# Designing a nanobody against a bacterial DUF1904 family protein

The target, a DUF1904 family protein: MPFIRFHGFDEGFLKSFSPLLKQQLSVIMGVHENIVKIELVSSQPISDLPKYVEILMFPRPQEAHDVIAKWLNDQLEQRGFPKTHIFFVLLAPSLYYKEGKPLVNYTYAEWPAMKT

The starting nanobody, numbered sequentially like the target: QVQLVESGGGLVQAGGSLRLSCAASGNIGSLNKVGWYRQTPGSQRELVATIIGFGSSNAGNTNYVDSVKGRFTISGDNAKNTVYLQMSSLKPEDTAVYYCNLLSFDVKSLKLYNYWGQGTQVTVSS

The predicted pose of the binder on its target:
């Protein structure tokens, strides 16, 4: 169910970046690509604002959030967007409704697990 | 490096069954997605089924394209480091080369590795 909301970016960049972002988050978060939602948010800055990314998702262990943020930061820097702020807006599955029903029995991939 | 080897393809009559295998050599990591894709000449590869987190305690998140739901099942055998595609009620339109794909995320390098097998032909005769 993750929603990834980009502020201060342009549509052309996000269209080109979105396939990689969906693929990567699918693997990191243990969700199918078709549920990763990417938005460009249009807004009028009133004060001096950095570019920033809001990630609306269900909670993961801190290490998973750290890896997502680090990966995304590095990718954006490589593509010409240094100093992007990234933060999470964490949702409870029981407060996420589809067709009037909350999600129950939500599970996510174990993290971080590596085969030795 | 990971190497993927598909097997189990062949010629089968409509209504028949086949089980495809994708054997992985090497460390696939616990953060992974394995998918089966298929391709006919002149077309792009089409997703058929995926399994997320193969080899971890969370294995079993699966997804299917609508045209194969109820007929195909993706599963894994951790002991053999192998992902399967059980195909039942096969139709002539299922004829294609079937490819195994592994996406593996390495938390140390923060890199996503993408591996493809060589493909196995499935031919369904009417």
């Amino acid at each position: 169910m993750p929603f990834i909301r980009f502020h201060g970016f342009d549509e052309g960049f996000l269209k080109s970046f979105s396939p990689l972002l969906k693929q990567q988050l699918s693997v990191i978060m243990g969700v199918h690509e078709n549920i990763v939602k990417i938005e460009l948010v249009s807004s009028q800055p009133i004060s001096d604002l950095p570019k920033y990314v809001e990630i609306l998702m269900f909670p993961r262990p801190q290490e998973a959030h750290d890896v997502i943020a680090k990966w995304l930061n590095d990718q954006l820097e490589q593509r010409g967007f240094p100093k992007t702020h990234i933060f999470f807006v964490l949702l409870a599955p029981s407060l996420y409704y589809k067709e009037g029903k909350p999600l129950v029995n939500y599970t996510y991939a174990e993290w971080p697990a590596m085969k030795t | 490096q990971v190497q993927l080897v598909e097997s189990g393809g062949g010629l089968v009559q409509a209504g028949g069954s086949l089980r495809l295998s994708c054997a992985a050599s090497g460390n696939i990591g616990s953060l992974n997605k394995v998918g089966w894709y298929r391709q006919t000449p002149g077309s792009q590869r089409e997703l058929v089924a995926t399994i997320i987190g193969f080899g971890s305690s969370n294995a079993g998140n699966t997804n299917y394209v609508d045209s194969v739901k109820g007929r195909f099942t993706i599963s894994g055998d951790n002991a053999k480091n192998t992902v399967y595609l059980q195909m039942s009620s096969l139709k002539p339109e299922d004829t294609a080369v079937y490819y195994c794909n592994l996406l593996s995320f390495d938390v140390k390098s923060l890199k996503l590795y993408n591996y493809w097998g060589q493909g196995t032909q499935v031919t369904v005769s009417s």

All structures here are computed, and every effect on binding is a prediction from those models rather than a measurement.

## CDR1 and CDR3

Round 1 applied Ile28→Glu + Gly29→Trp to the starting nanobody, the initial reference, and predicted binding was reduced. Neither CDR1 position held a stable target contact before or after. The effect was probably indirect: binder Lys33 lost its hydrogen bond to target Ser26, and binder Phe105 traded target Gln24 for Trp71.

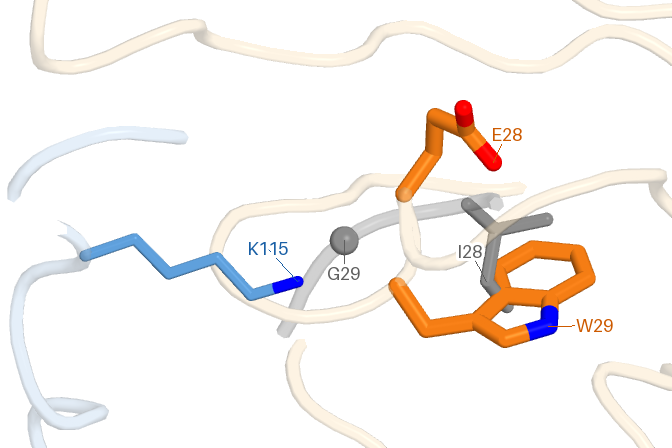
Ile28→Glu + Gly29→Trp near target Lys115, with old side chains gray, new ones orange and target residues blue. Here and below, any dashes link polar atoms that lie close in one sampled model; some don't hold up in repeat predictions, and the text doesn't count them.

In round 2, Asn27→Phe + Ile28→Thr + Leu103→Ile + Phe105→Tyr sharply reduced predicted binding, leaving no reliable pose. In the reference, CDR3's Leu103 lay against target Gln23 and Val27, and Phe105 against Gln24, Ile28 and Val67. Altered branching or an added hydroxyl may fit this largely nonpolar patch poorly, though the CDR1 replacements could also have contributed.

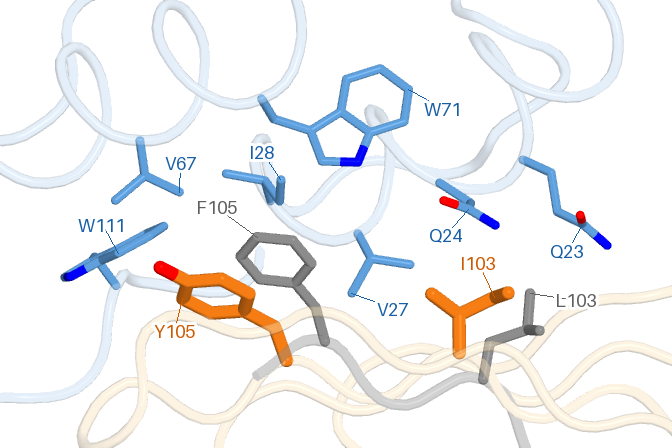
Leu103→Ile + Phe105→Tyr with target Gln23, Val27, Ile28, Val67 and Trp71.

## CDR2 and the central contacts

Round 3, Ile52→Asn + Asn58→Asp, improved predicted binding and became the reference. In CDR2, Ile52 had covered target Gly30, Val31 and His32, whereas Asn52 kept only Gly30. Position 58 moved from target Ala109 and Glu110 to Tyr106. The pose shifted, bringing binder Phe54 onto target Met29, Gly30 and Trp111; burying that ring may explain the gain.

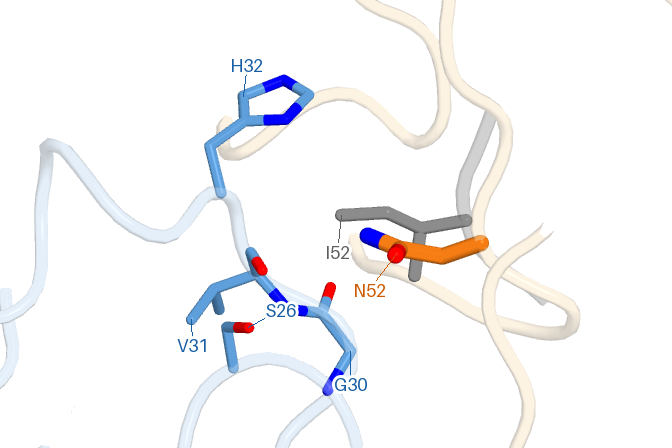
Ile52→Asn beside target Gly30, Val31 and His32.

Round 4 tested Phe105→Ala alone. Predicted binding was greatly reduced, and no dependable pose emerged. A methyl group cannot fill the space the ring occupied against target Ile28 and Val67, which suggests that Phe105 is a hydrophobic anchor.

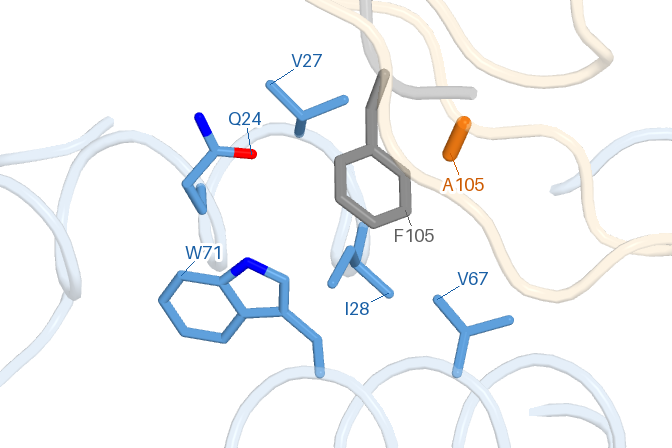
Phe105→Ala facing target Val27, Ile28, Val67 and Trp71.

With Ser30→Gly + Lys33→Asn + Asn52→Thr + Leu112→Met in round 5, predicted binding was again much reduced. Neutral Asn33 touched target Val27 but lacked lysine's salt bridge to Glu33, and the binder's Gly30 only grazed target Pro112. Thr52 added target Val31, while Met112 let go of Gln23. The pose moved and binder Phe54 lost its contacts, leaving several possible causes.

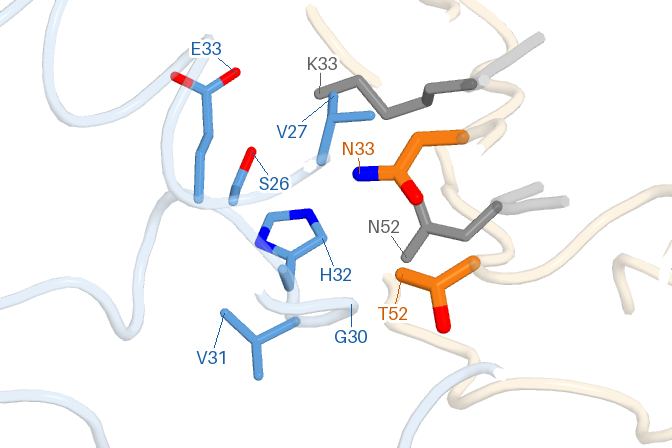
Lys33→Asn + Asn52→Thr near target Val27, Gly30, Val31 and Glu33.

Round 6 brought Gly55→Tyr + Leu112→Gln, which reduced predicted binding. Tyr55 gained a hydrogen bond to the backbone of target Glu110, but neighboring Phe54 came away. In CDR3, polar Gln112 retained target Gln24 while giving up leucine's contacts with Gln23 and Val27. The lost packing apparently outweighed the new bond.

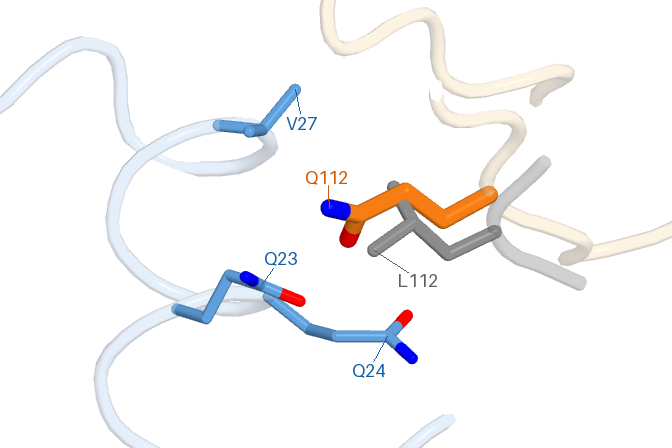
Leu112→Gln opposite target Gln23, Gln24 and Val27.

## Along the target helix around Val27

Round 7 made the single replacement Lys33→Arg. Predicted binding improved, and arginine was carried forward. It preserved the salt bridge to target Glu33, lay against Ser26 and Val27, and hydrogen-bonded to the Ser26 side chain and the backbones of Ser26 and Val31. Its broad guanidinium group seems well suited to the exposed carbonyls where this helix ends.

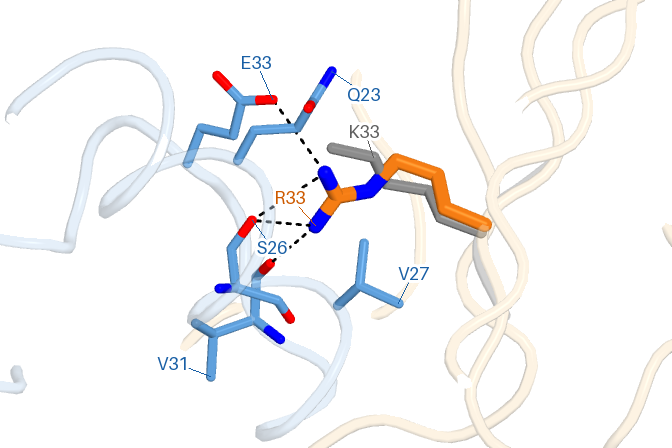
Lys33→Arg with target Ser26, Val27, Val31 and Glu33.

For Leu103→Asn in round 8, predicted binding was strongly reduced. Asparagine formed a hydrogen bond with target Gln23 but surrendered leucine's packing against Gln23 and Val27. Although similar in size, an amide is probably a poor cover for a hydrophobic valine.

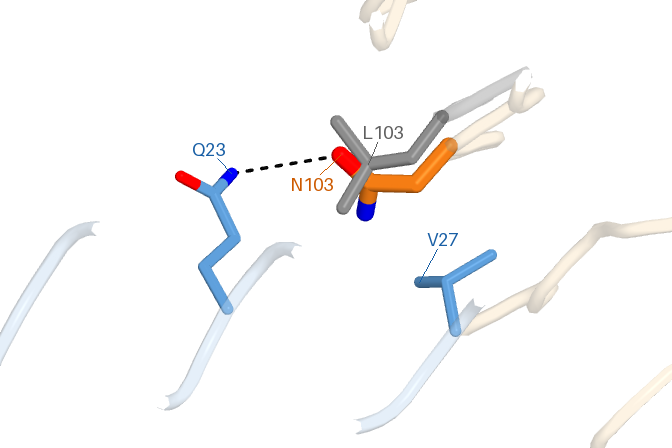
Leu103→Asn beside target Gln23 and Val27.

Round 9 paired Ser30→Pro + Leu112→Met and left predicted binding essentially unchanged, so the reference stayed. Proline touched target Pro112, as serine had. Methionine released target Gln23 but, unlike the earlier glutamine, held Val27 as well as Gln24, consistent with a preference for nonpolar side chains here.

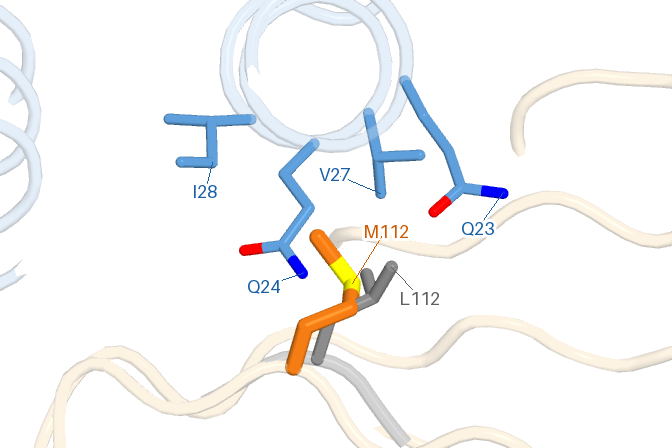
Leu112→Met against target Gln23, Gln24, Val27 and Ile28.

## Around the target's Trp111 loop

In round 10, Leu31→Ile + Ser56→Arg + Thr-for-Ser at position 57 (Ser57→Thr) + Leu112→Met improved predicted binding, giving a new reference. Ile31 kept leucine's contacts with target Trp111 and Pro112 and also reached Val27 and Ile28, bridging loop and helix. Arg56 and Thr57 had no persistent contacts at this stage, and Met112 behaved as before. The bridge is a plausible explanation, though it was not tested separately.

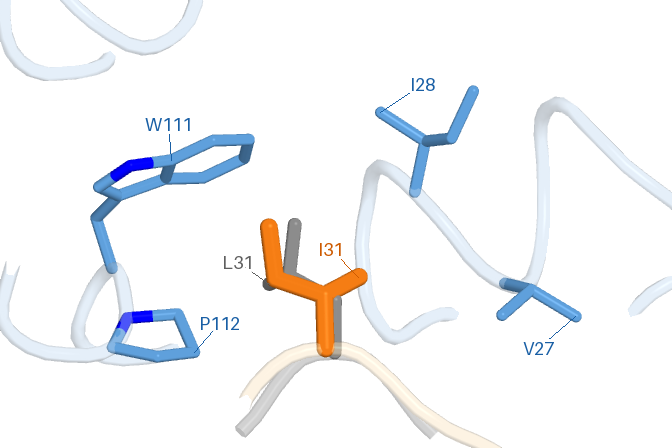
Leu31→Ile among target Val27, Ile28, Trp111 and Pro112.

Round 11 added Ser30→Pro + Ser104→Asp; predicted binding improved, and both were retained. Binder Ser30 had by now loosened from target Pro112, and proline restored that contact. Position 104 had no lasting contact either way. The pose shifted, setting binder Phe54 against target Ile28, Met29 and Gly30, while Asn52 lost a hydrogen bond to the Gly30 backbone. Proline had brought no gain in round 9's pairing, so Asp104 or the changed surroundings may have mattered.

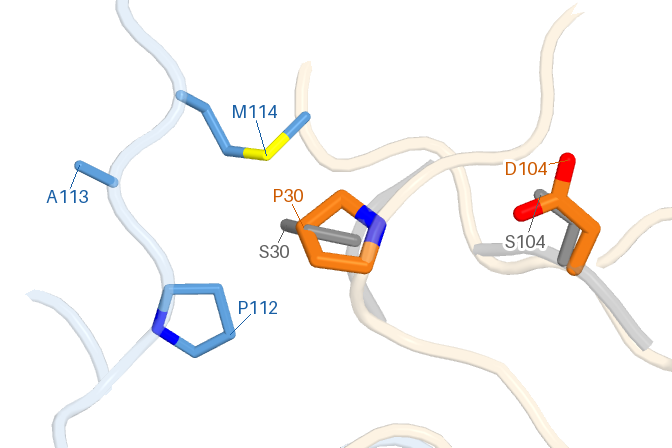
Ser30→Pro + Ser104→Asp near target Pro112, Ala113 and Met114.

Round 12 combined Ile31→Leu + Arg33→Gly + Asp58→Phe + Lys108→Arg, and predicted binding was heavily reduced. Leu31 no longer reached target Val27 and Ile28, and Gly33 lacked arginine's hydrogen bonds to Ser26 and Val31. Neither Phe58 nor Arg108 found a stable partner. The pose changed and CDR2 loosened, plausibly because CDR1 had lost so much of its grip.

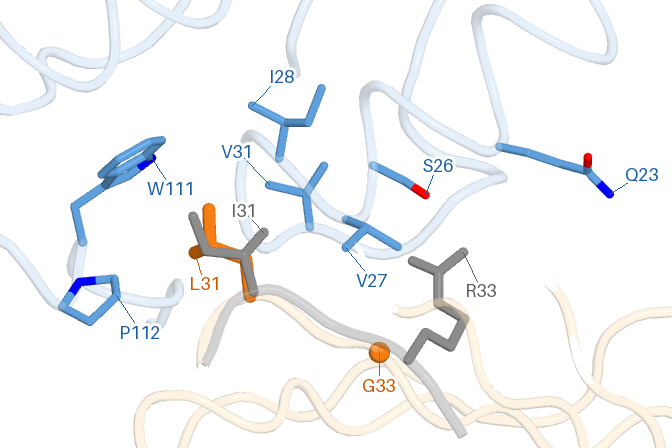
Ile31→Leu + Arg33→Gly with target Ser26, Val27, Ile28, Val31 and Trp111.

After Thr57→Ser + Leu110→Phe in round 13, predicted binding was reduced. In the reference, binder Thr57 now made backbone and side-chain hydrogen bonds with target Thr107 and rested against Ala109. Serine lost these, and binder Gly55 lost its backbone bond to Ala109. Phe110 added target Val67 to leucine's Lys70 contact, evidently without compensating. Threonine's branching may favor the extended backbone needed for this pairing.

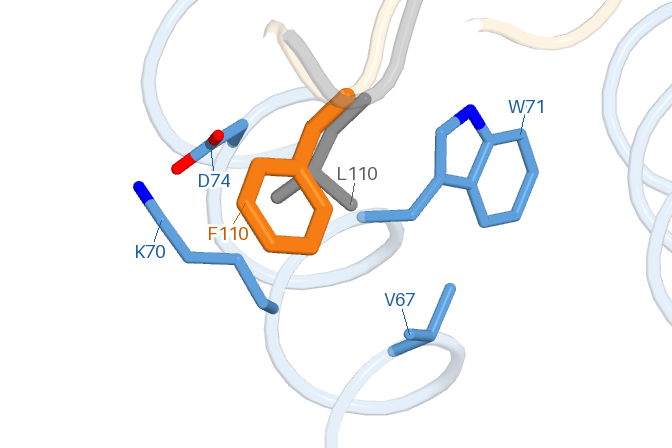
Leu110→Phe facing target Val67, Lys70, Trp71 and Asp74.

## Around the target's Gly30 and Val31

Round 14 introduced only Asn52→Ser, which reduced predicted binding. Asn52 had merely brushed target Gly30 and Val31, so its direct contacts explain little. With serine, however, binder Phe54 left target Ile28, Met29 and Gly30. That ring was also disengaged in the Ile52 and Thr52 designs, suggesting that asparagine helps shape CDR2.

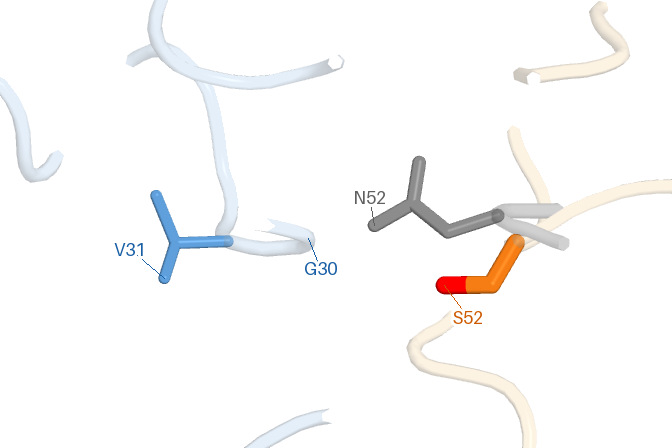
Asn52→Ser near target Gly30 and Val31.

Round 15, Arg33→Asn, gave reduced predicted binding. The shorter side chain still touched target Val27 but made no hydrogen bonds to Ser26 or Val31. The pose shifted and binder Phe54 withdrew from target Ile28, Met29 and Gly30. Reach and hydrogen-bond donors both appear to count here.

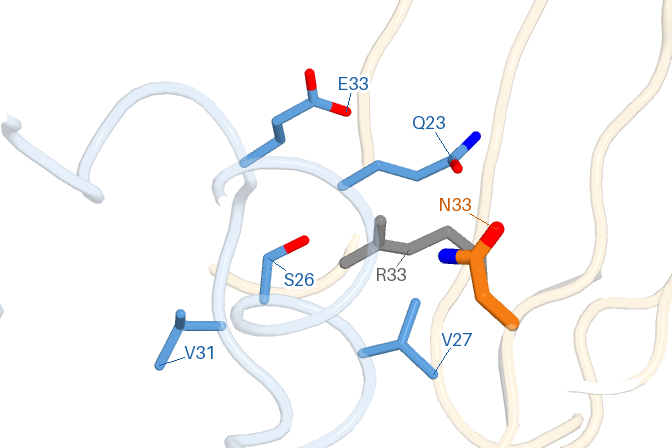
Arg33→Asn with target Ser26, Val27, Val31 and Glu33.

## What this target wants from a binder

The best design came from round 11, with a confidently modelled interface and predicted binding greatly improved over the start: QVQLVESGGGLVQAGGSLRLSCAASGNIGPINRVGWYRQTPGSQRELVATINGFGRTDAGNTNYVDSVKGRFTISGDNAKNTVYLQMSSLKPEDTAVYYCNLLDFDVKSLKMYNYWGQGTQVTVSS

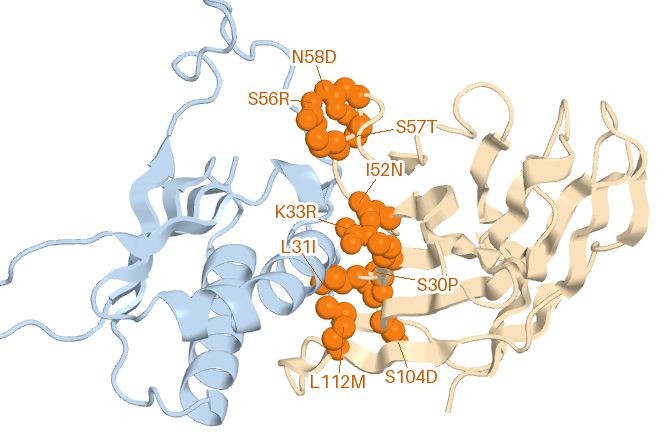
The final complex, target pale blue and binder pale orange, with side chains that differ from the start as orange spheres.

The predictions favor hydrophobic cover over target Val27 and Ile28. In the binder, that means leucine at 103, phenylalanine at 105 extending to target Val67 and Trp71, and leucine or methionine at 112. Binder Ile31 and Phe54 link the same helix to target Trp111 and Pro112, with Pro30 alongside, though several of these preferences rest on combined replacements.

Among polar contacts, the models prefer arginine at binder position 33, bonding to target Ser26 and the Val31 backbone. They also favor binder Gly55 and Thr57 pairing with target Ala109 and Thr107, and Asn52 apparently supporting Phe54.

The changes to avoid, by these predictions, are shrinking binder Phe105, shortening Arg33 and dislodging Phe54. Trading nonpolar packing for a hydrogen bond also fared poorly, most clearly at binder position 103.